# A helical minibinder against tRNA-specific adenosine deaminase

The target was a tRNA-specific adenosine deaminase from Rhodospirillales, an enzyme of the family that converts adenosine to inosine in tRNA. Its binding site spanned helices and loops and mixed nonpolar side chains with charged ones.

Target sequence: MHAGARFFAIFGTGVMTNGAARGQAGDGPMALALAEARAAAARGEVPVGAVLLGPDGTILARAGNQVEAGHDAAAHAEMLVMRAAARILGSPRLTGCTLVVTLEPCPMCAAASVHFRVGRIVFGAYDPKGGGVEHGPRLLARPDCLHRPEWVGGVREREAAALLRDFFAALRGRPEGGPPEGDGKGDLREASS

Starting binder, 63 residues: GKRELTIEDMDEWIEEMMEKFEEFAEENGMSASDFMYGLGDEIDEELFEEFYEQFEKFWDEFQ

Computed backbone of the complex, before any changes:
Amino acid sequence: MHAGARFFAIFGTGVMTNGAARGQAGDGPMALALAEARAAAARGEVPVGAVLLGPDGTILARAGNQVEAGHDAAAHAEMLVMRAAARILGSPRLTGCTLVVTLEPCPMCAAASVHFRVGRIVFGAYDPKGGGVEHGPRLLARPDCLHRPEWVGGVREREAAALLRDFFAALRGRPEGGPPEGDGKGDLREASS
Amino acid sequence: GKRELTIEDMDEWIEEMMEKFEEFAEENGMSASDFMYGLGDEIDEELFEEFYEQFEKFWDEFQ
């Protein structure tokens, strides 16, 4: 019978062997989040991706950044997946769920994770300037934080950071007339600059 | 009081949070995207601290 006659082991390591034999559940979902981040970059969005896992590890939602496409500054990948998972579960409480995201959540998304009562946050790249978990206000570490997600950063950090670095490098390489920093809005400004 | 948070309450919280983020950025001569994308290399860390204090007050209203 031929249905399964293909030699899945032909390439040896990648097809038949469990390539994630050393990986953890967090590594697998981060790969999906990175795929969403790459898709966001292809759409011209900042390449941030996220996955929301239920308590049993199932994928409830996944998304990439959609700020430009939706004309919505709150449409960060984290926010999208937490809101979608809440609707799937029929509850604003994401107890026992895990948020997996390619970039350290900003203060807004970190605070939202507390309100959603997310159980755990796993993130890739650190964001020293705009992050809110290990940087900035560190809201999750405050003594008066009644619900405190666990968190771990640095999962596939180099790959996540490379996506962001490459995206912004490409933007800076564009021929925008060269002098973006002078006096700021100094373009023509009719714009009012 | 301490009522159960609804999905609609969460949506309203998100909208108010974004409005405050935009107001804070405008008050300091910056765009909201400078805060949201981590792109503000020239943003003073003290401005983030001021935002966080305002943010804490806003956050306490939802507890």
């Amino acid at each position: 019978m031929h249905a399964g006659a293909r030699f899945f082991a032909i390439f040896g390591t990648g097809v038949m062997t469990n390539g994630a034999a050393r990986g953890q559940a967090g590594d697998g979902p981060m790969a999906l989040a990175l795929a969403e981040a790459r898709a966001a970059a292809a759409r011209g969005e900042v390449p941030v991706g996220a996955v929301l896992l239920g308590p049993d590890g199932t994928i409830l939602a996944r998304a990439g950044n959609q700020v430009e496409a939706g004309h919505d500054a709150a449409a960060h990948a984290e926010m999208l997946v937490m809101r979608a998972a809440a609707r799937i579960l029929g509850s604003p409480r994401l107890t026992g769920c895990t948020l997996v995201v390619t970039l350290e959540p900003c203060p807004m998304c970190a605070a939202a994770s507390v309100h959603f009562r997310v159980g755990r946050i796993v993130f890739g790249a650190y964001d020293p300037k705009g992050g809110g978990v290990e940087h900035g206000p560190r809201l999750l570490a405050r003594p008066d934080c009644l619900h405190r997600p666990e968190w771990v950063g640095g999962v596939r950090e180099r790959e996540a950071a490379a996506l962001l670095r490459d995206f912004f490098a490409a933007l800076r390489g564009r021929p925008e007339g060269g002098p973006p920093e002078g006096d700021g809005k100094g373009d023509l400004r009719e714009a009012s600059s | 009081g301490k009522r159960e948070l609804t999905i609609e309450d969460m949506d309203e919280w998100i909208e108010e949070m974004m409005e405050k983020f935009e107001e804070f950025a405008e008050e300091n001569g910056m765009s909201a995207s400078d805060f949201m994308y981590g792109l503000g290399d020239e943003i003073d860390e003290e401005l983030f601290e001021e935002f966080y204090e305002q943010f804490e007050k806003f956050w306490d209203e939802f507890q």

Every statement about binding came from a computed assessment of the interface, and the structures too were predicted rather than measured. Each mutant was made from, and compared with, the best design so far, called the template.

## The binder's middle segment and third helix

The predicted affinity of the Leu5Met + Met36Phe mutant rose above that of the starting design. In the binder's second helix, Met36 had touched only the target's His76, whereas the broader phenyl ring also reached Val46, Val48 and Asn65. Near the binder's N-terminus, Met5 settled against target Pro92 and His115, which leucine had only grazed. The pose also shifted, so neither replacement could take sole credit. This mutant became the template.

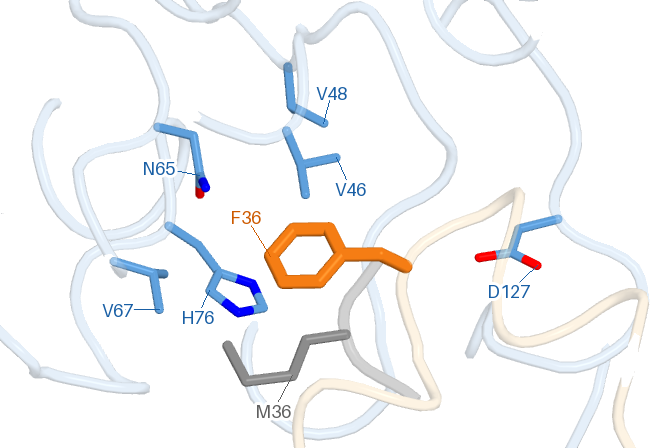
Met36Phe near target Val46, Val48, Asn65 and His76, with the old binder laid onto the new pose, the old side chain gray, the new one orange and target residues blue. Dashes in these pictures mark polar contacts in a single prediction; a bond that most other predictions lack is treated as absent in the text.

Following Glu4Asp + Phe48Gln + Gln63Tyr, the binder was predicted to bind more weakly. Its Phe48 had rested against target Lys129, while the other replaced residues had made little contact. Losing the ring may have mattered, but the mutant could not be placed reliably, which left the cause open.

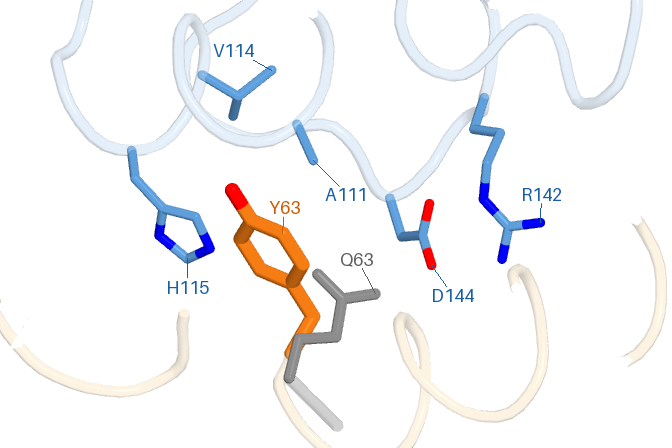
Gln63Tyr, with target His115, Arg142 and Asp144.

The prediction for Leu39Trp + Tyr52Asn was a gain, and both replacements were kept. In the binder's central loop, Leu39 had touched target Phe168 and Arg189. Tryptophan lay against Asp127, Ala161, Leu164, Arg165 and Phe168 and hydrogen-bonded to the Tyr126 backbone, a setting suited to a broad ring with an NH donor. This probably outweighed the losses at binder position 52, where asparagine retained only target Pro137 from tyrosine's contacts.

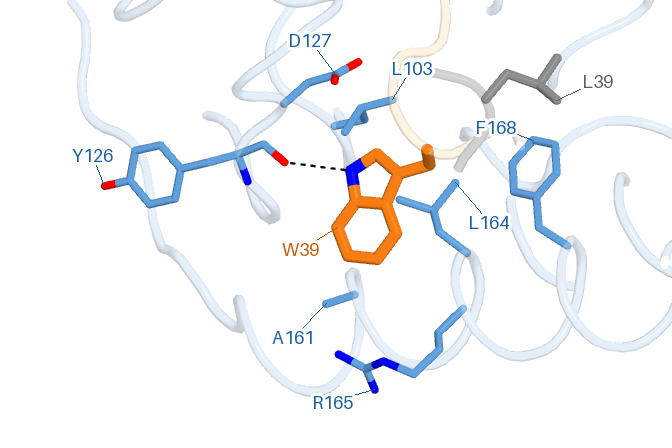
Leu39Trp among target Tyr126, Asp127, Leu164, Arg165 and Phe168.

The Trp39Ala + Asn52Tyr mutant lost predicted affinity and was set aside. The restored tyrosine regained target Pro107, Gly136 and a hydrogen bond to the Lys129 backbone, but alanine's methyl group scarcely reached Phe168. The recovered contacts apparently could not compensate for the missing indole.

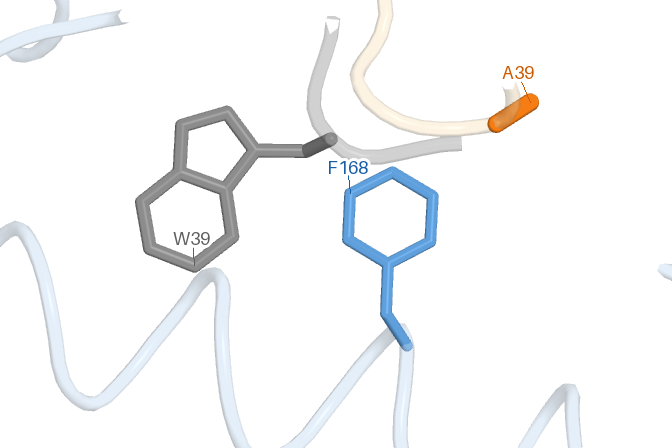
Trp39Ala beside target Phe168, with the old binder laid onto the new pose.

With Phe36Arg + Phe55His, computed affinity sank far below the template's. Binder Phe36 had been lying against target His76, Cys106 and Met108, and Phe55 against Pro107, Met108, Ala111 and Leu139. No dependable pose emerged, but putting charged or polar groups on these largely nonpolar surfaces was a plausible cause.

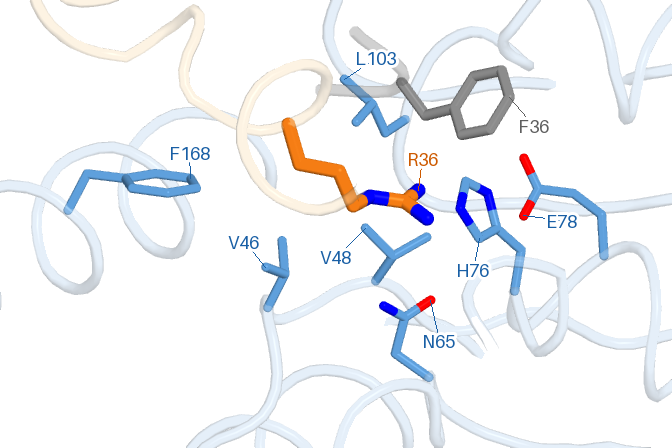
Phe36Arg laid onto the earlier pose, near target Val46, Val48, Asn65 and His76.

After Trp39Leu + Trp59Tyr, modelled binding was weaker, and the template stood. Leucine kept only target Phe168 from the loop tryptophan's partners. In the third helix, Tyr59 held target Ala111 and Leu139 but gave up Val114, His115 and Arg142. Both side chains had shrunk, so either could have been responsible.

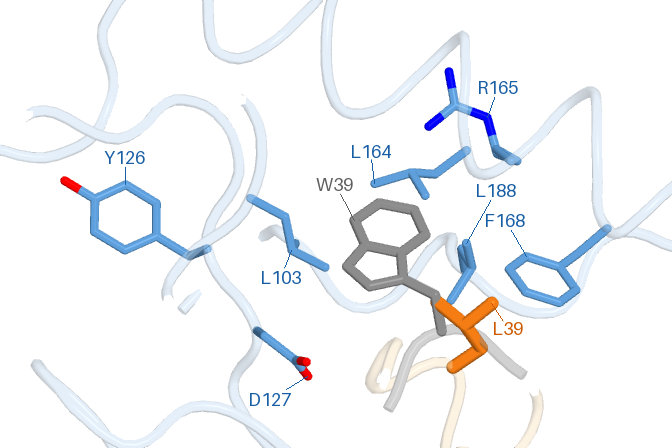
Trp39Leu, with target Tyr126, Leu164, Arg165 and Phe168.

## The binder's flanking helices, chain ends and central loop

The computed result for Ile14Phe + Glu56Ile was a loss. In the first helix, Phe14 kept target Met79 but exchanged Arg83 for the target's Phe7 and Ala112. Binder Ile56 still touched target Pro137 but could not form glutamate's salt bridge with Arg142. Either the altered packing or the lost charge pair might have explained the decline.

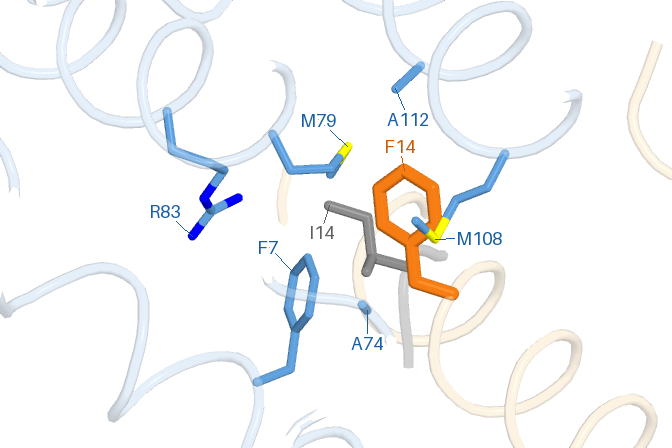
Ile14Phe near target Phe7, Met79, Arg83 and Ala112.

The Glu4Trp + Gly38Tyr mutant lost a great deal of predicted affinity and gave no trustworthy pose. Binder Glu4 had lacked a steady partner, whereas the Gly38 backbone had hydrogen-bonded to target Asp127. Glycine permits close approaches and unusual backbone angles, so tyrosine may have distorted the central loop.

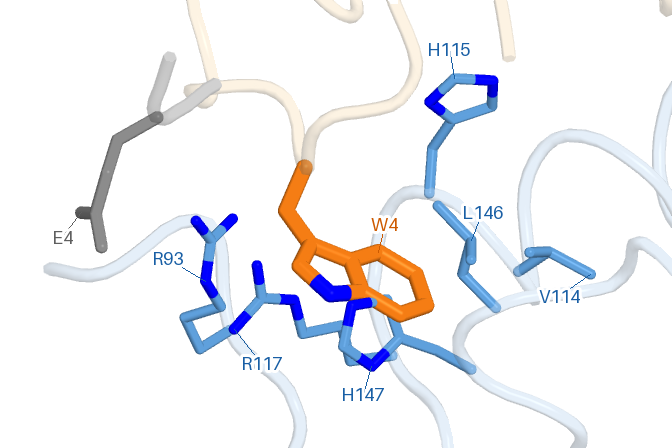
Glu4Trp laid onto the earlier pose, near target Arg93, His115 and Arg117.

The modelled affinity of Met10Ile + Phe48Arg + Trp59Tyr + Gln63Ser climbed above the template's, and all four replacements were carried forward. Binder Arg48 stayed against target Lys129 and added a hydrogen bond to its backbone, which a phenyl ring could not offer. Ile10 preserved methionine's packing with target His115 and Phe116, Tyr59 covered less than tryptophan had, and Ser63 merely brushed His115. No replacement was isolated, but tyrosine at 59 was evidently tolerable, which pointed to Trp39Leu in the earlier loss.

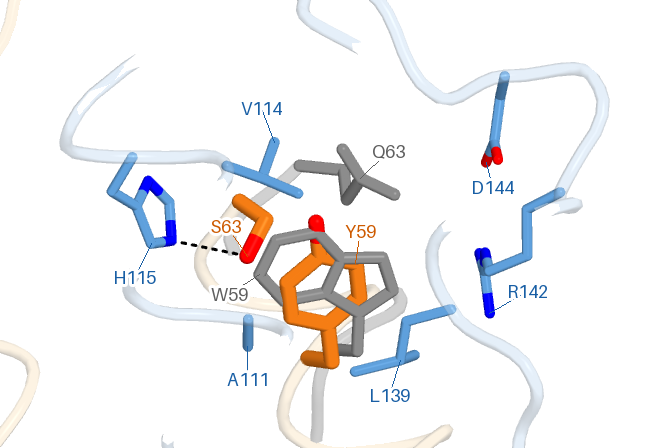
Trp59Tyr + Gln63Ser, with target Ala111, His115, Leu139 and Arg142.

Following Trp39Leu + Ser63Gln, the binder was expected to hold the target more weakly. Leucine touched target Leu103, Asp127 and Leu164 but lacked the hydrogen bond to Tyr126, and neighbouring binder Gly38 lost its bond to Asp127. Position 63 had hardly engaged the target, so removing the tryptophan again seemed the likelier cause.

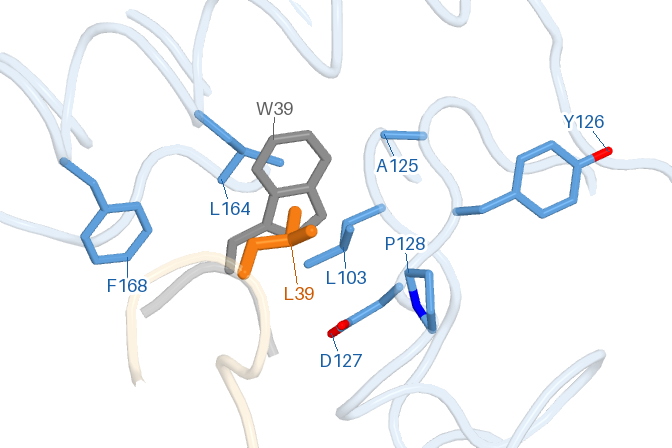
Trp39Leu near target Leu103, Tyr126, Asp127 and Leu164.

The prediction for Met5His + Ile7Gly + Arg48Tyr + Asp60Ala was a large loss. His5 lost methionine's contacts with target Arg93 and His115, and Gly7 surrendered most of the packing on Ala86, Ser91 and Pro92. Tyr48 lacked the hydrogen bond to target Lys129, and Ala60 the salt bridge with Arg142. The damage was probably cumulative, and glycine may also have loosened the first helix.

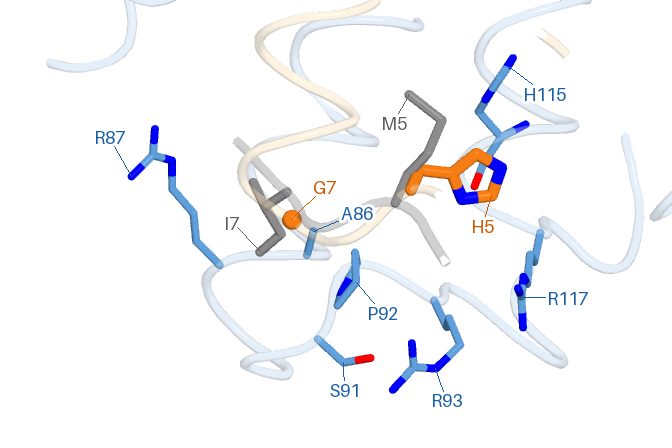
Ile7Gly + Met5His, with target Ala86, Pro92, Arg93 and His115.

The Asp11Gly + Arg48Tyr mutant gave up predicted affinity, leaving the template unchanged. Glycine removed the first helix's salt bridge with target Arg83. Tyr48 lay against target Lys129 and Gly130 and hydrogen-bonded to the backbone of Gly131 instead of Lys129. The lost charge pair offered a simple explanation, although a cost from tyrosine could not be excluded.

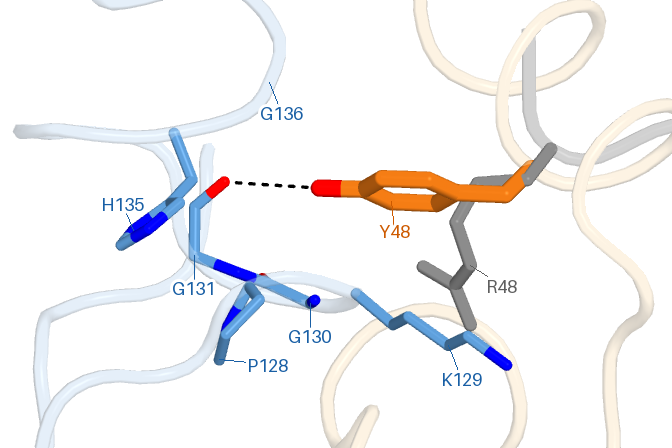
Arg48Tyr beside target Lys129, Gly130 and Gly131.

## The target's surfaces around Pro137, Asp127 and Pro92

With Glu50Lys + Glu56Leu, expected affinity rose, and the mutant became the template. Binder position 50 had no lasting target contact before or after. Leu56 traded the salt bridge with target Arg142 for packing across Pro137, Leu139 and Arg142. Isoleucine had reached only Pro137, suggesting that shape mattered here as well as nonpolar character.

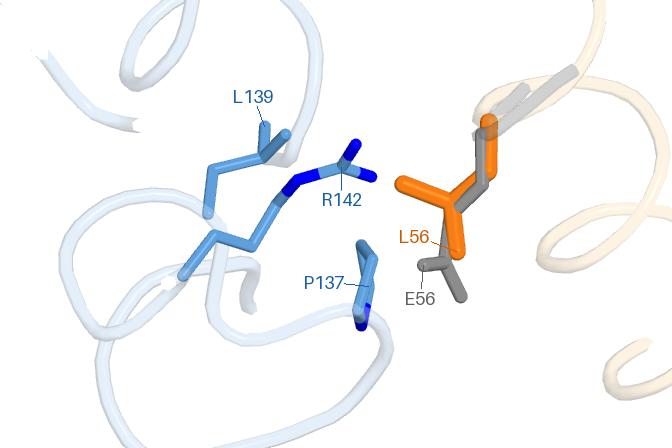
Glu56Leu, with target Pro137, Leu139 and Arg142.

After Gly38Tyr + Leu56Phe, computed binding was far weaker. Phe56 kept leucine's partners, but Tyr38 lost the backbone hydrogen bond to target Asp127. The adjacent binder Tyr37 also lost its hydrogen bond to target His76 and its contact with Leu103. Both mutants carrying Gly38Tyr had thus fared very poorly, implying that the loop had little room for a bulky ring there.

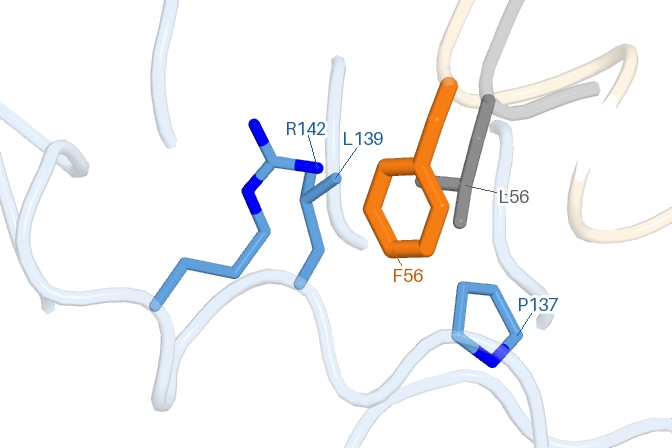
Leu56Phe, with target Pro137, Leu139 and Arg142.

The modelled result for Phe35His + Trp39Asp + Tyr59Phe was a large loss. Binder position 35 remained marginal, and Phe59 kept target Ala111 and Leu139. Asp39, however, lost all of tryptophan's contacts and only grazed target Arg172, while binder Tyr37 and Gly38 lost hydrogen bonds. A short carboxylate was probably ill suited to a largely nonpolar patch beside target Asp127.

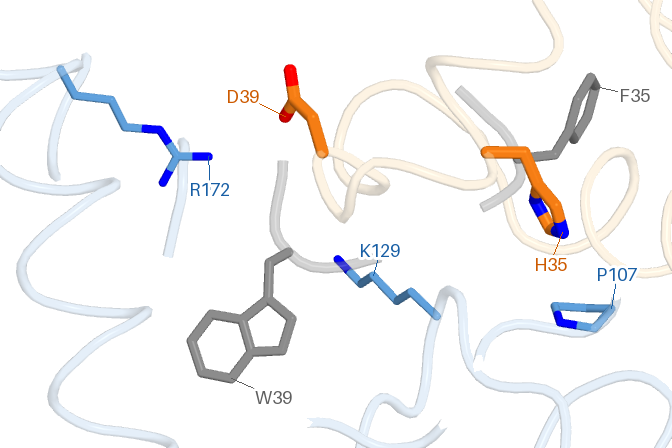
Trp39Asp + Phe35His near target Pro107, Lys129 and Arg172, with the old binder laid onto the new pose.

The Ile7Leu + Phe21Ile + Glu45Asp mutant gained predicted affinity and was retained. Leu7 met target Ala86, Ser91 and Pro92, just as isoleucine had. Binder Ile21 and Asp45, at positions previously without steady partners, faintly touched target Met108 and Lys129, respectively. These contacts did not explain the gain.

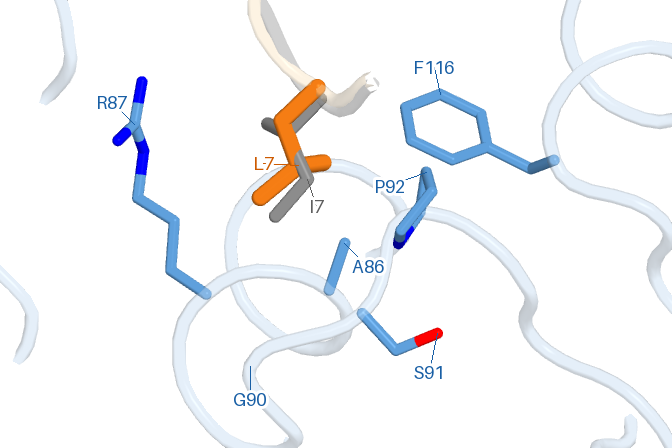
Ile7Leu near target Ala86, Ser91 and Pro92.

## The whole interface

That last mutant was the best design overall, with a confidently modelled interface and predicted binding far better than at the start.

Final binder: GKREMTLEDIDEWIEEMMEKIEEFAEENGMSASDFFYGWGDEIDDELREKFNEQFLKFYDEFS

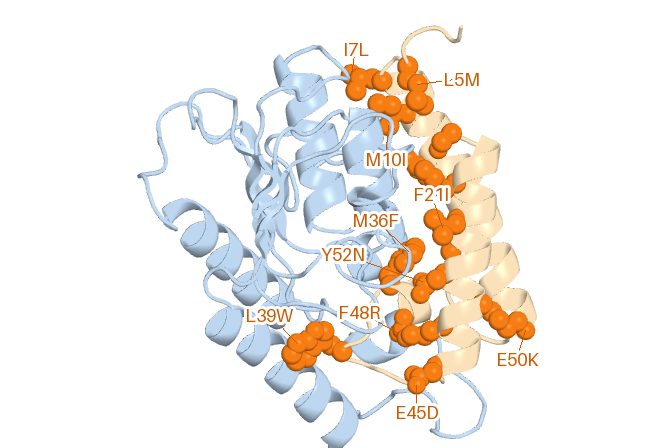
The final complex, with the target pale blue, the binder pale orange and side chains that differ from the start as orange spheres.

The predictions favored a middle segment with Phe36 against target His76 and Met108, Tyr37 hydrogen-bonded to Asn65 and His76, and Gly38 bonded to Asp127. Binder Trp39, spread over target Leu164 and Phe168, had the most consistent support, since every mutant that removed it fared worse.

In the first helix, the preferred designs had aliphatic side chains at 7, 10 and 14, and Asp11 facing target Arg83 and Arg87. Binder Trp13, Met17 and Met18 covered target Met108 but were never varied. In the third helix, the predictions favored Arg48 at the target's Lys129 backbone, Phe55, Leu56 and an aromatic residue at 59 around target Leu139, and Asp60 near Arg142.

The predictions argued against bulk at binder position 38, smaller or acidic residues at 39, polar residues at 36 and 55, and glycine at 7 or 11. Because replacements always came in groups, each of these preferences remained an inference.